# Mutations in a minibinder against a carboxymuconolactone decarboxylase-like protein

The target was a carboxymuconolactone decarboxylase-like domain-containing protein from Pseudomonadota.

Target sequence: MGINYRTINKQAIQKIISVSQHTKSISPHLKALVELRVSQINGCAFCVNLHTTQARELGVESQLLDCLIVWHECQLFSKQDMAALSWAESVTQIASEKHIEDKLETLLTHFNETEAVDLTIIIALMNSLNRIAIGFGDKPLPRT

Starting binder sequence: STPAEKEAQAARDLVFLMGVVEQNGKRHGLSEAEIARTQEIAEELLKELAEMGLTLSGVSTLAYYLYDEAYEKAQQ

The two are predicted to dock like this:
């Protein structure tokens, strides 16, 4: 078990998590896909396990979850969802993204400004929690 | 929100959290008695979260974090 950041500063961690409760323009289904994808990109095992579980409980189809890591290849996701997933990759890898303005322009053909802001907040928060969890060695509990 | 709305949200949060603890406890091999103890601890943690002005919002990473903390405390 790594450093228990969730207990050491419970108030900060709980408030960070709760911010996504204010991103209501993004459906729970799309939020779940984006959070899982960001966690996959960052390699956060704790977060992948948690958000896969959440997505299944929301009723996200198993084939979508199985293929999310190759969403751009599999032709299973709507155009709107693909735009959100592409944006999630660009924001997650923002230091190496050379054409962020073009990527935002593409996003806005599928989402209004409110939705784009809410989506970006979801992505930024997931990146923050991924970094904290990985940095302190958080791991999923095995199933029995 | 009104006092009635806050009370209703607290009731929904509690029901939701008890379900999360039951489901995750079973996945992690807890007995019924261990699940019940974990639920008691989780309820105390939910009261603390509510004192901070926070809610679970029905589908919330917070509930999963409360389960993890309650599980750890129940093992002590």

All structures and outcomes described here came from computational predictions rather than from measurements.

## S60->N

For the S60->N variant, predicted affinity fell relative to the starting design. Binder S60, in helix 3, had only grazed target Q21 and Q54, and with asparagine the complex could not be modelled reliably. The larger amide may have been hard to accommodate so close to the target.

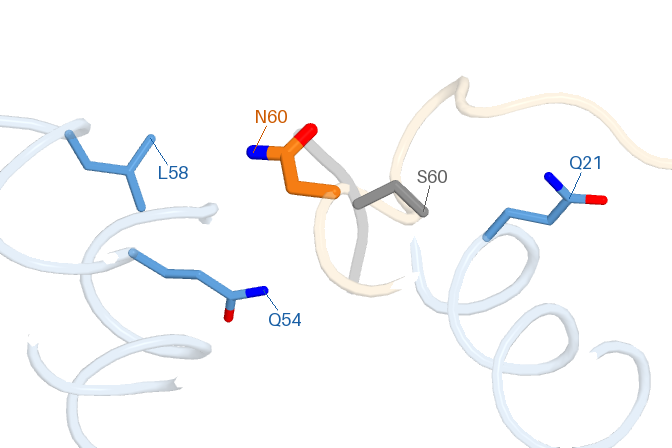
S60->N beside target Q21, Q54 and L58, with the old side chain in gray, the new one in orange and target residues in blue. Throughout, dashed lines are the polar contacts of just the one model drawn; the text follows the consensus of the predictions, so the two can differ.

## Y64->R

Checked in silico, Y64->R looked like a large downgrade. Binder Y64, in helix 3, had rested against target L50, T53 and Q54 and hydrogen-bonded to target E57. The variant had no dependable binding mode, suggesting that a flexible, charged chain was a poor substitute for the ring.

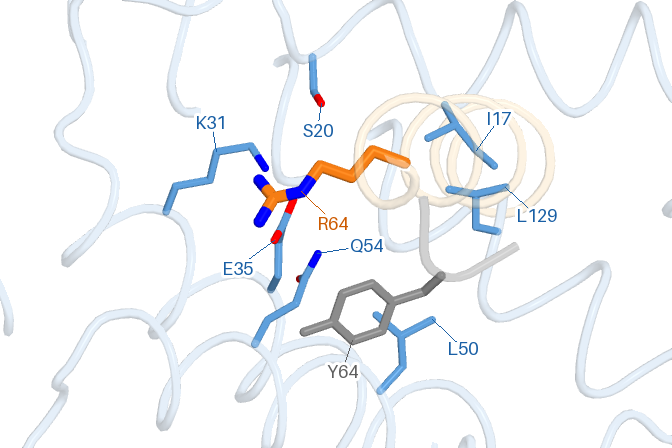
Y64->R laid onto the earlier design's pose, with target residues including I17, L50 and Q54.

## E72->T

With E72->T in helix 3, the binder was expected to lose affinity. The glutamate had made only glancing contact with target N4, yet the threonine variant could not be placed with confidence. So light a contact did not readily explain the loss.

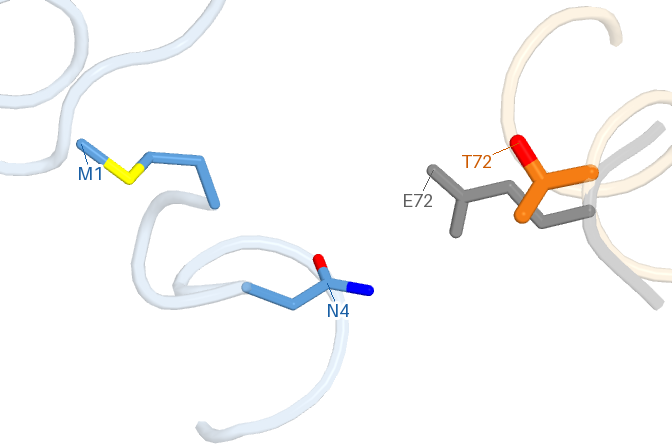
E72->T near target M1 and N4.

## K26->H

The K26->H variant was predicted to bind far less tightly than the best design so far, still the starting sequence. Binder K26, in helix 1, had no lasting contact with the target, and the variant's placement was uncertain. The contacts left this result unexplained.

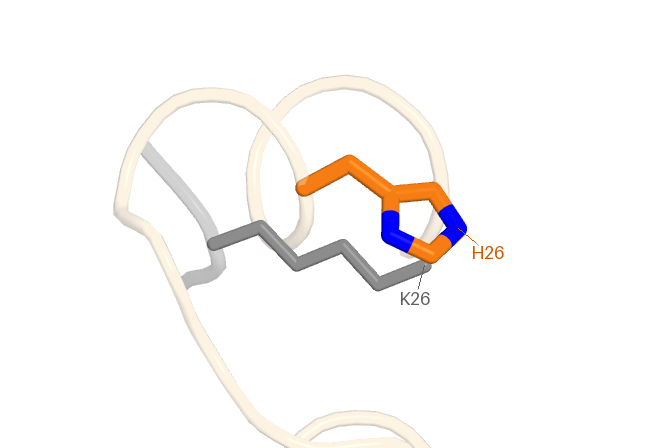
K26->H, with no target residue close enough to be drawn.

## Y64->K

For the Y64->K variant, computed affinity fell sharply. As with arginine, no reliable complex emerged once the ring lying against target L50, T53 and Q54 was gone. A positive charge might in principle have paired with target E57, but both results suggested that aromatic packing mattered more.

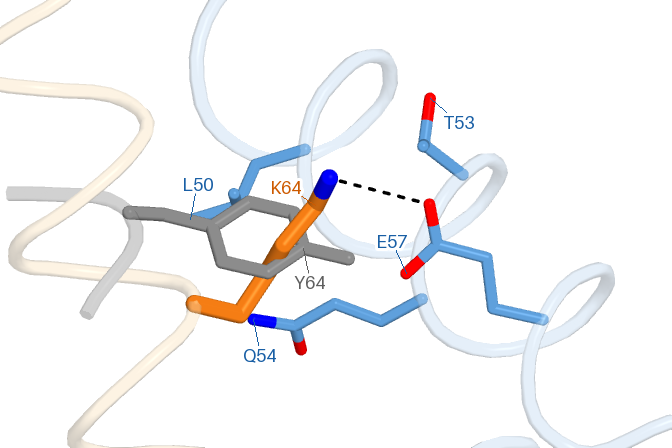
Y64->K beside target L50, T53, Q54 and E57.

## H28->V and L56->K

Modelled together, H28->V and L56->K looked like a major step down. Binder H28, in helix 1, had leaned on target L141, while the binder's loop residue L56 had brushed target Q21. The variant gave no trustworthy arrangement, and the effects of the two mutations could not be separated.

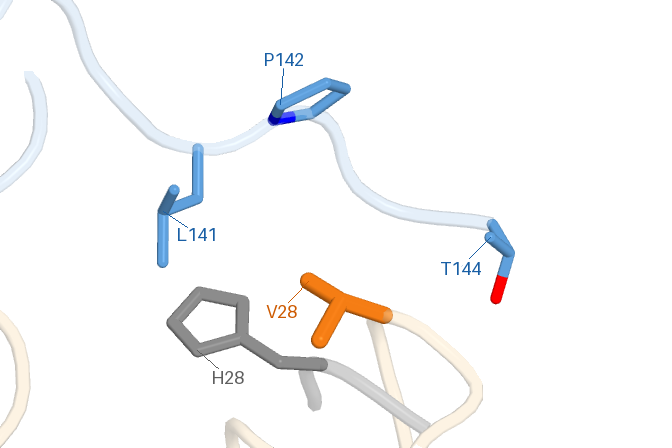
H28->V near target L141, P142 and T144.

## H28->L and M52->L

A binder carrying H28->L and M52->L was predicted to lose much of its affinity. Binder H28 had met target L141, and binder M52, in helix 2, had lain against target Q11. The variant's position on the target was unresolved. Both replacements of H28 thus accompanied large losses, hinting that the histidine mattered, although neither was made alone.

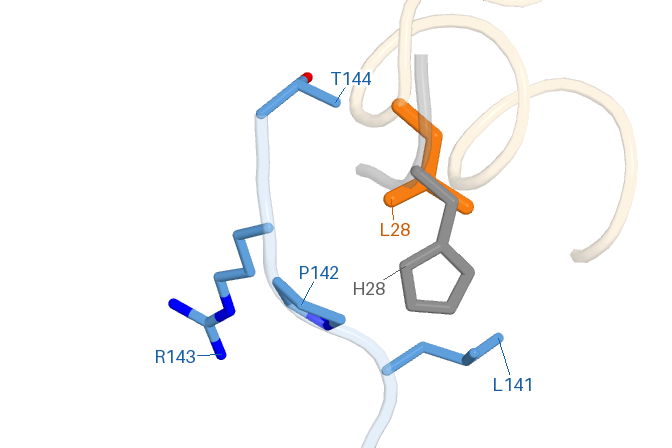
H28->L laid onto the earlier design's pose, with target L141, P142, R143 and T144.

## M52->D and L54->E

The variant with M52->D and L54->E was expected to bind about as well as the best design so far. Binder M52 had packed against target Q11, and the binder's loop residue L54 against target Q14 and K15. Now D52 made a backbone hydrogen bond with target K15, while E54 lay against that lysine, formed a salt bridge with it and hydrogen-bonded to target S18. Binder T55 added a hydrogen bond to target Q21. The polar gains perhaps only repaid the lost packing and the cost of shedding water, and the pair was not kept.

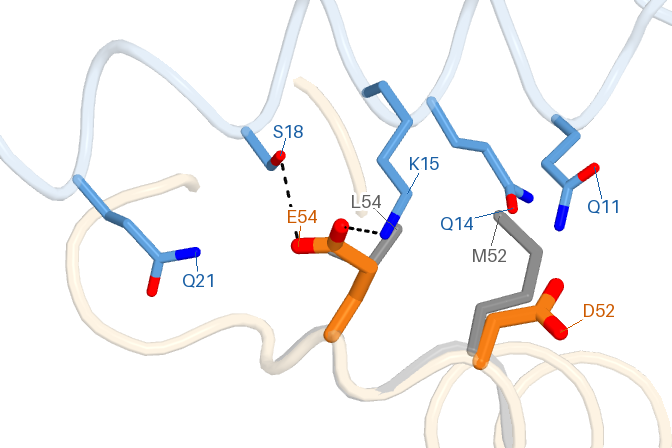
M52->D and L54->E with target Q11, Q14, K15, S18 and Q21.

## V59->N

For the V59->N variant, predicted affinity rose greatly. Binder V59, in the loop before helix 3, had touched target L58. Asparagine instead hydrogen-bonded to the backbone of target I17 and to target Q21, against which it also packed. Its amide, able both to donate and to accept hydrogen bonds, probably anchored the loop to this target helix. The mutation was carried forward.

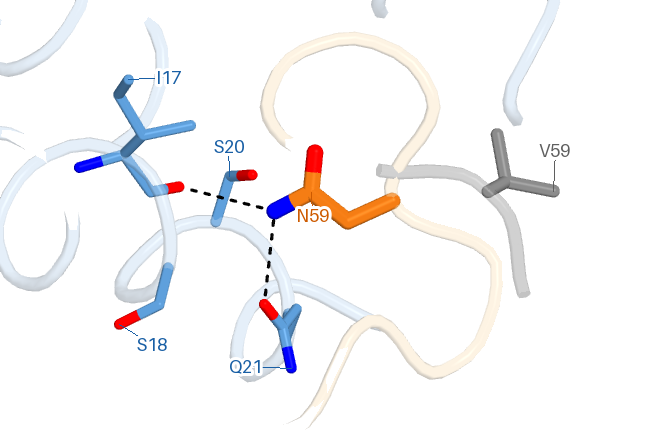
V59->N with the old binder laid onto the new pose, beside target I17, S18, S20 and Q21.

## Y71->T

Checked in silico on the N59 design, Y71->T looked like a wash and was not kept. Binder Y71, in helix 3, had rested on target L141, whereas threonine made no persistent contact. Binder E72 gained a hydrogen bond to target N4, binder S60 lost one to target Q54, and binder T61 and Y65 came away from target L50. The ring at position 71 appeared dispensable.

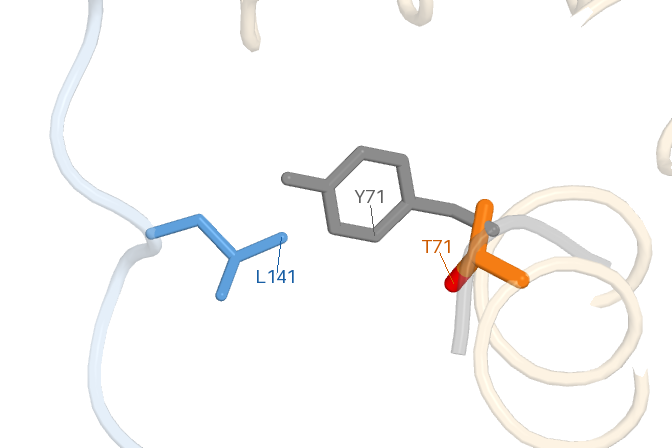
Y71->T beside target L141.

## Q23->R and S57->D

With Q23->R and S57->D, the binder was expected to gain affinity. Binder Q23, in helix 1, had scarcely reached target E57, but the longer, positive arginine formed a salt bridge with it. In the binder's loop, S57 had skimmed target Q21, and D57 only skimmed target Q21 and K24. An unfavorable approach between binder R27 and target R143 also disappeared. The salt bridge was a plausible contributor, but neither mutation was tested alone. Both were carried forward.

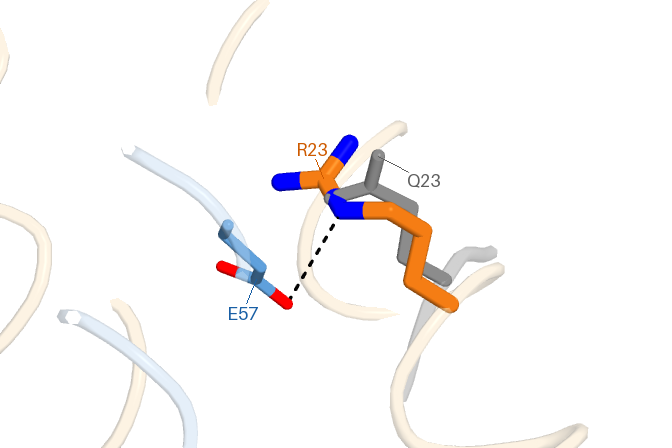
Q23->R beside target E57.

## L56->M and Y64->F

The variant with L56->M and Y64->F was predicted to bind less tightly than the best design so far. Binder position 56 stayed in marginal contact with target Q21. Binder Y64 had by now settled against target F46 and L50, whereas F64 lay on target L50, T53, Q54 and E57.

Binder N24 and H28 gained hydrogen bonds to target E57 and R143, respectively, and binder T61 met target S20. However, binder H28 left target L141, and binder R27 and G29 lost their backbone hydrogen bonds to target T144. A looser hold on the target's tail may have caused the decline, which could not be assigned to either mutation.

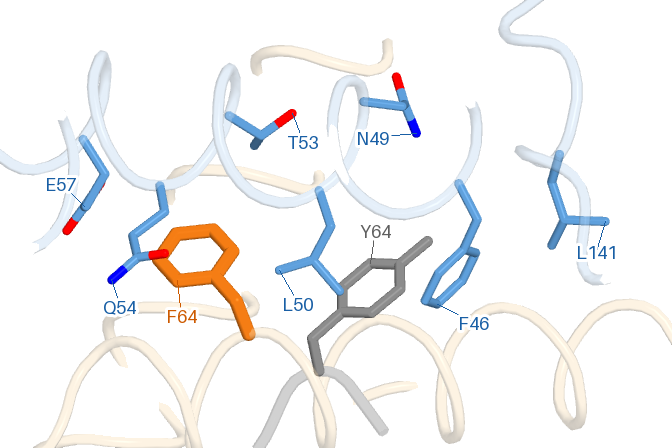
Y64->F among target residues including F46, L50, T53, Q54 and E57.

## Y65->F

For the Y65->F variant, modelled affinity stayed level. This helix 3 ring kept its contacts with target R6, I13, I17 and F46 but lost target L50. Binder L49 came against target Q14, while binder S60 lost its hydrogen bond to target Q54. The hydroxyl seemed to add little, and the mutation was not adopted.

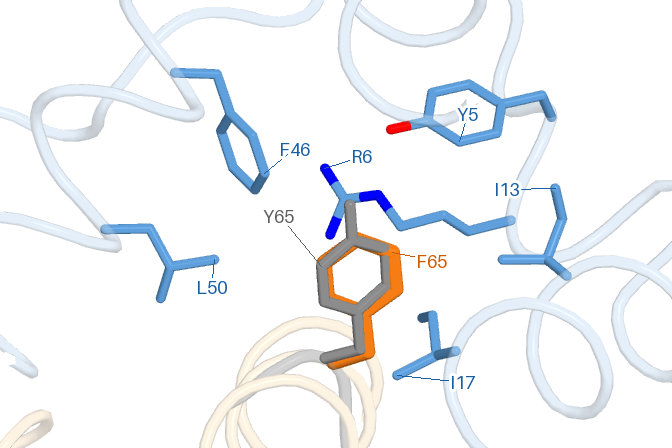
Y65->F among target Y5, R6, I13, I17, F46 and L50.

## R23->Y and T61->I

In silico, R23->Y with T61->I looked like a severe downgrade. Binder Y23 lay against target E57 but could not replace arginine's salt bridge. In helix 3, binder I61 kept threonine's contacts with target I17 and L50 and added target H51, but met target Q54 without the former hydrogen bond. Binder R27 also lost its salt bridge to target E57 and sat near the like charges of target R56 and R143. Extra packing apparently could not offset these polar losses, though each mutation's share was unknown.

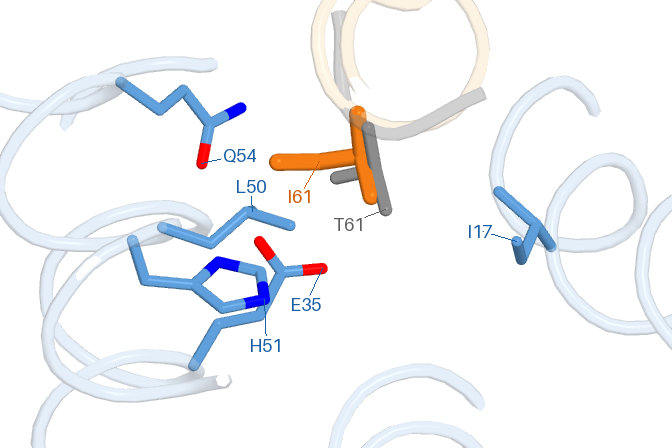
T61->I with target I17, E35, L50, H51 and Q54.

## R27->A and N59->L

A binder bearing R27->A and N59->L was predicted to suffer a steep fall in affinity. Binder R27, in helix 1, had made a salt bridge with target E57 and a backbone hydrogen bond with target T144, whereas alanine merely brushed the target's tail. Binder L59 lacked the hydrogen bonds to target I17 and Q21 and hardly reached target Q54. Helix 3 contacts also shifted, with binder Y64 leaving target F46 for Q54 and E57. Removing two polar anchors at once was the likely cause.

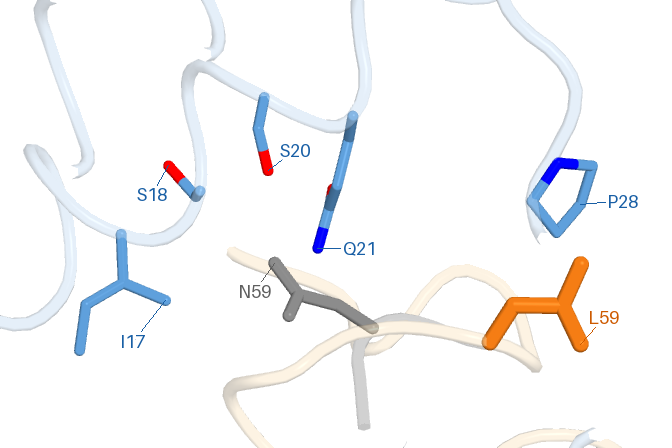
N59->L near target I17, S18, S20, Q21 and P28.

## D68->L

The D68->L variant was expected to bind more tightly than the best design so far. Binder D68, in helix 3, had formed a salt bridge with target R6. Leucine instead nestled against target R6, F46 and L141, suggesting that this largely nonpolar patch rewarded burial more than charge pairing. Binder Y65 gained a hydrogen bond to target Y5 and binder L49 met target Q14, although binder R27 again approached the positive target R143. The mutation was carried forward.

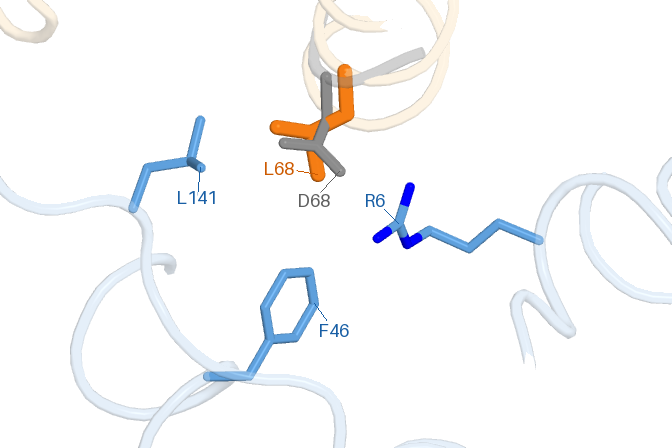
D68->L among target R6, F46 and L141.

## Y71->M

For the Y71->M variant, predicted affinity stayed level with that of the L68 design. Methionine took over the ring's contact with target L141. Binder Y65 packed against target Y5 and left target L50, while binder L68 left target L141. A flexible nonpolar chain seemed adequate here, but it was not kept.

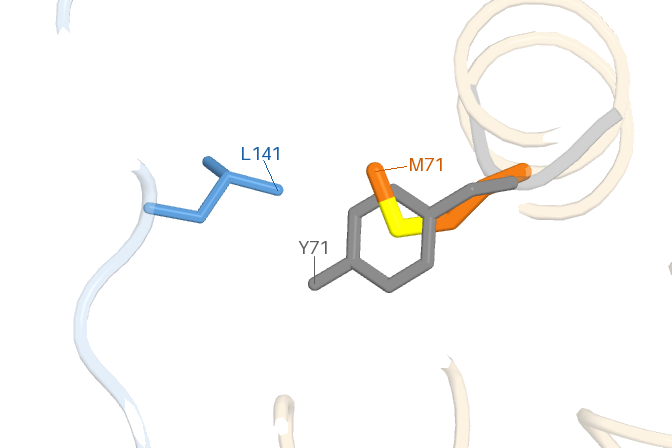
Y71->M beside target L141.

## Y71->R

Checked computationally, Y71->R made little difference and was also set aside. Arginine lay against target L141, presumably through its aliphatic stem, and binder Y65 and L68 changed contacts as they had with methionine. Tolerance of three such different replacements suggested that position 71 contributed little.

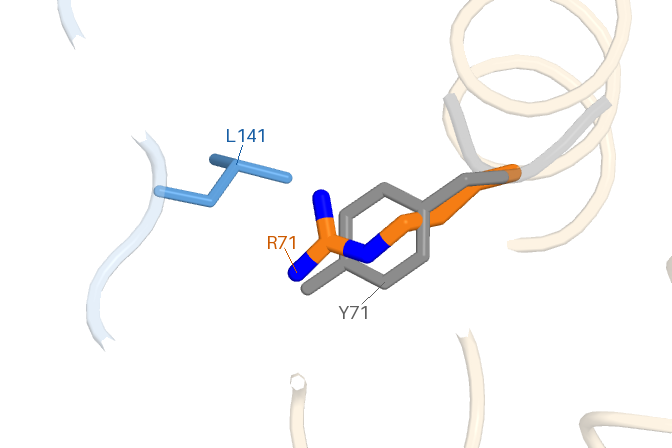
Y71->R beside target L141.

## Y65->M

With Y65->M, the binder's affinity was predicted to hold steady. Methionine still touched target R6, I17 and F46, but gave up target I13 and L50 and the hydrogen bond to target Y5. Binder L49 left target Q14, and binder S60 lost its hydrogen bond to target Q54. Nonpolar bulk appeared to suffice without a ring, and the mutation was not carried forward.

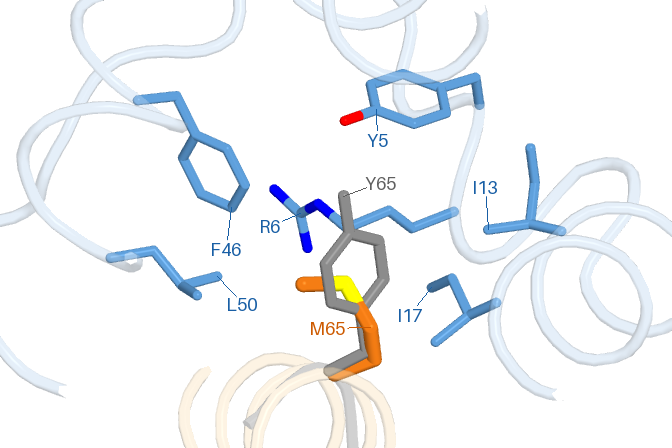
Y65->M among target Y5, R6, I13, I17, F46 and L50.

## The design with Q23->R, S57->D, V59->N and D68->L

The best design overall combined these four mutations. It was predicted to bind far better than the starting design, with a confidently modelled interface.

Final binder sequence: STPAEKEAQAARDLVFLMGVVERNGKRHGLSEAEIARTQEIAEELLKELAEMGLTLDGNSTLAYYLYLEAYEKAQQ

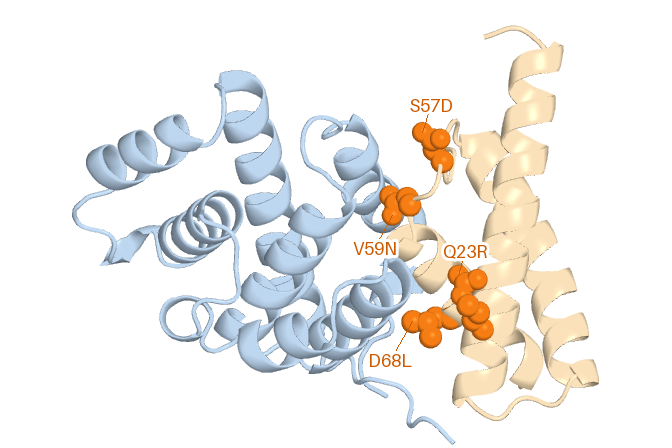
The whole final complex, with the target in pale blue, the binder in pale orange and the side chains that differ from the start as orange spheres.

## What the predictions favored for this target

The predictions favored a largely nonpolar face on binder helix 3, with T61, L62, Y64, Y65 and L68 covering a target surface centered on I17, F46 and L50. Binder position 64 did best with tyrosine, position 65 accepted any of the large hydrophobic side chains tried, and position 68 preferred leucine to aspartate. Small hydroxyl side chains at binder 60 and 61 supplied hydrogen bonds to target Q54.

Around that face, the models favored matched polar groups. The clearest case was binder N59, which bonded to target Q21 and the backbone of target I17. Binder R23 and R27 paired with target E57, binder E48 and E69 with target K10, and binder E72 with target R6. Binder residues 27 to 29 held the target's tail at L141 and T144. Binder position 71 was permissive, and an acidic pair at 52 and 54 was tolerated.

The predictions argued against a positive charge at binder position 64, and against S60->N, E72->T and K26->H. They also disfavored the double mutations that replaced binder H28, combined L56->M with Y64->F, or exchanged the polar groups at binder 23, 27, 59 and 61 for more hydrophobic ones.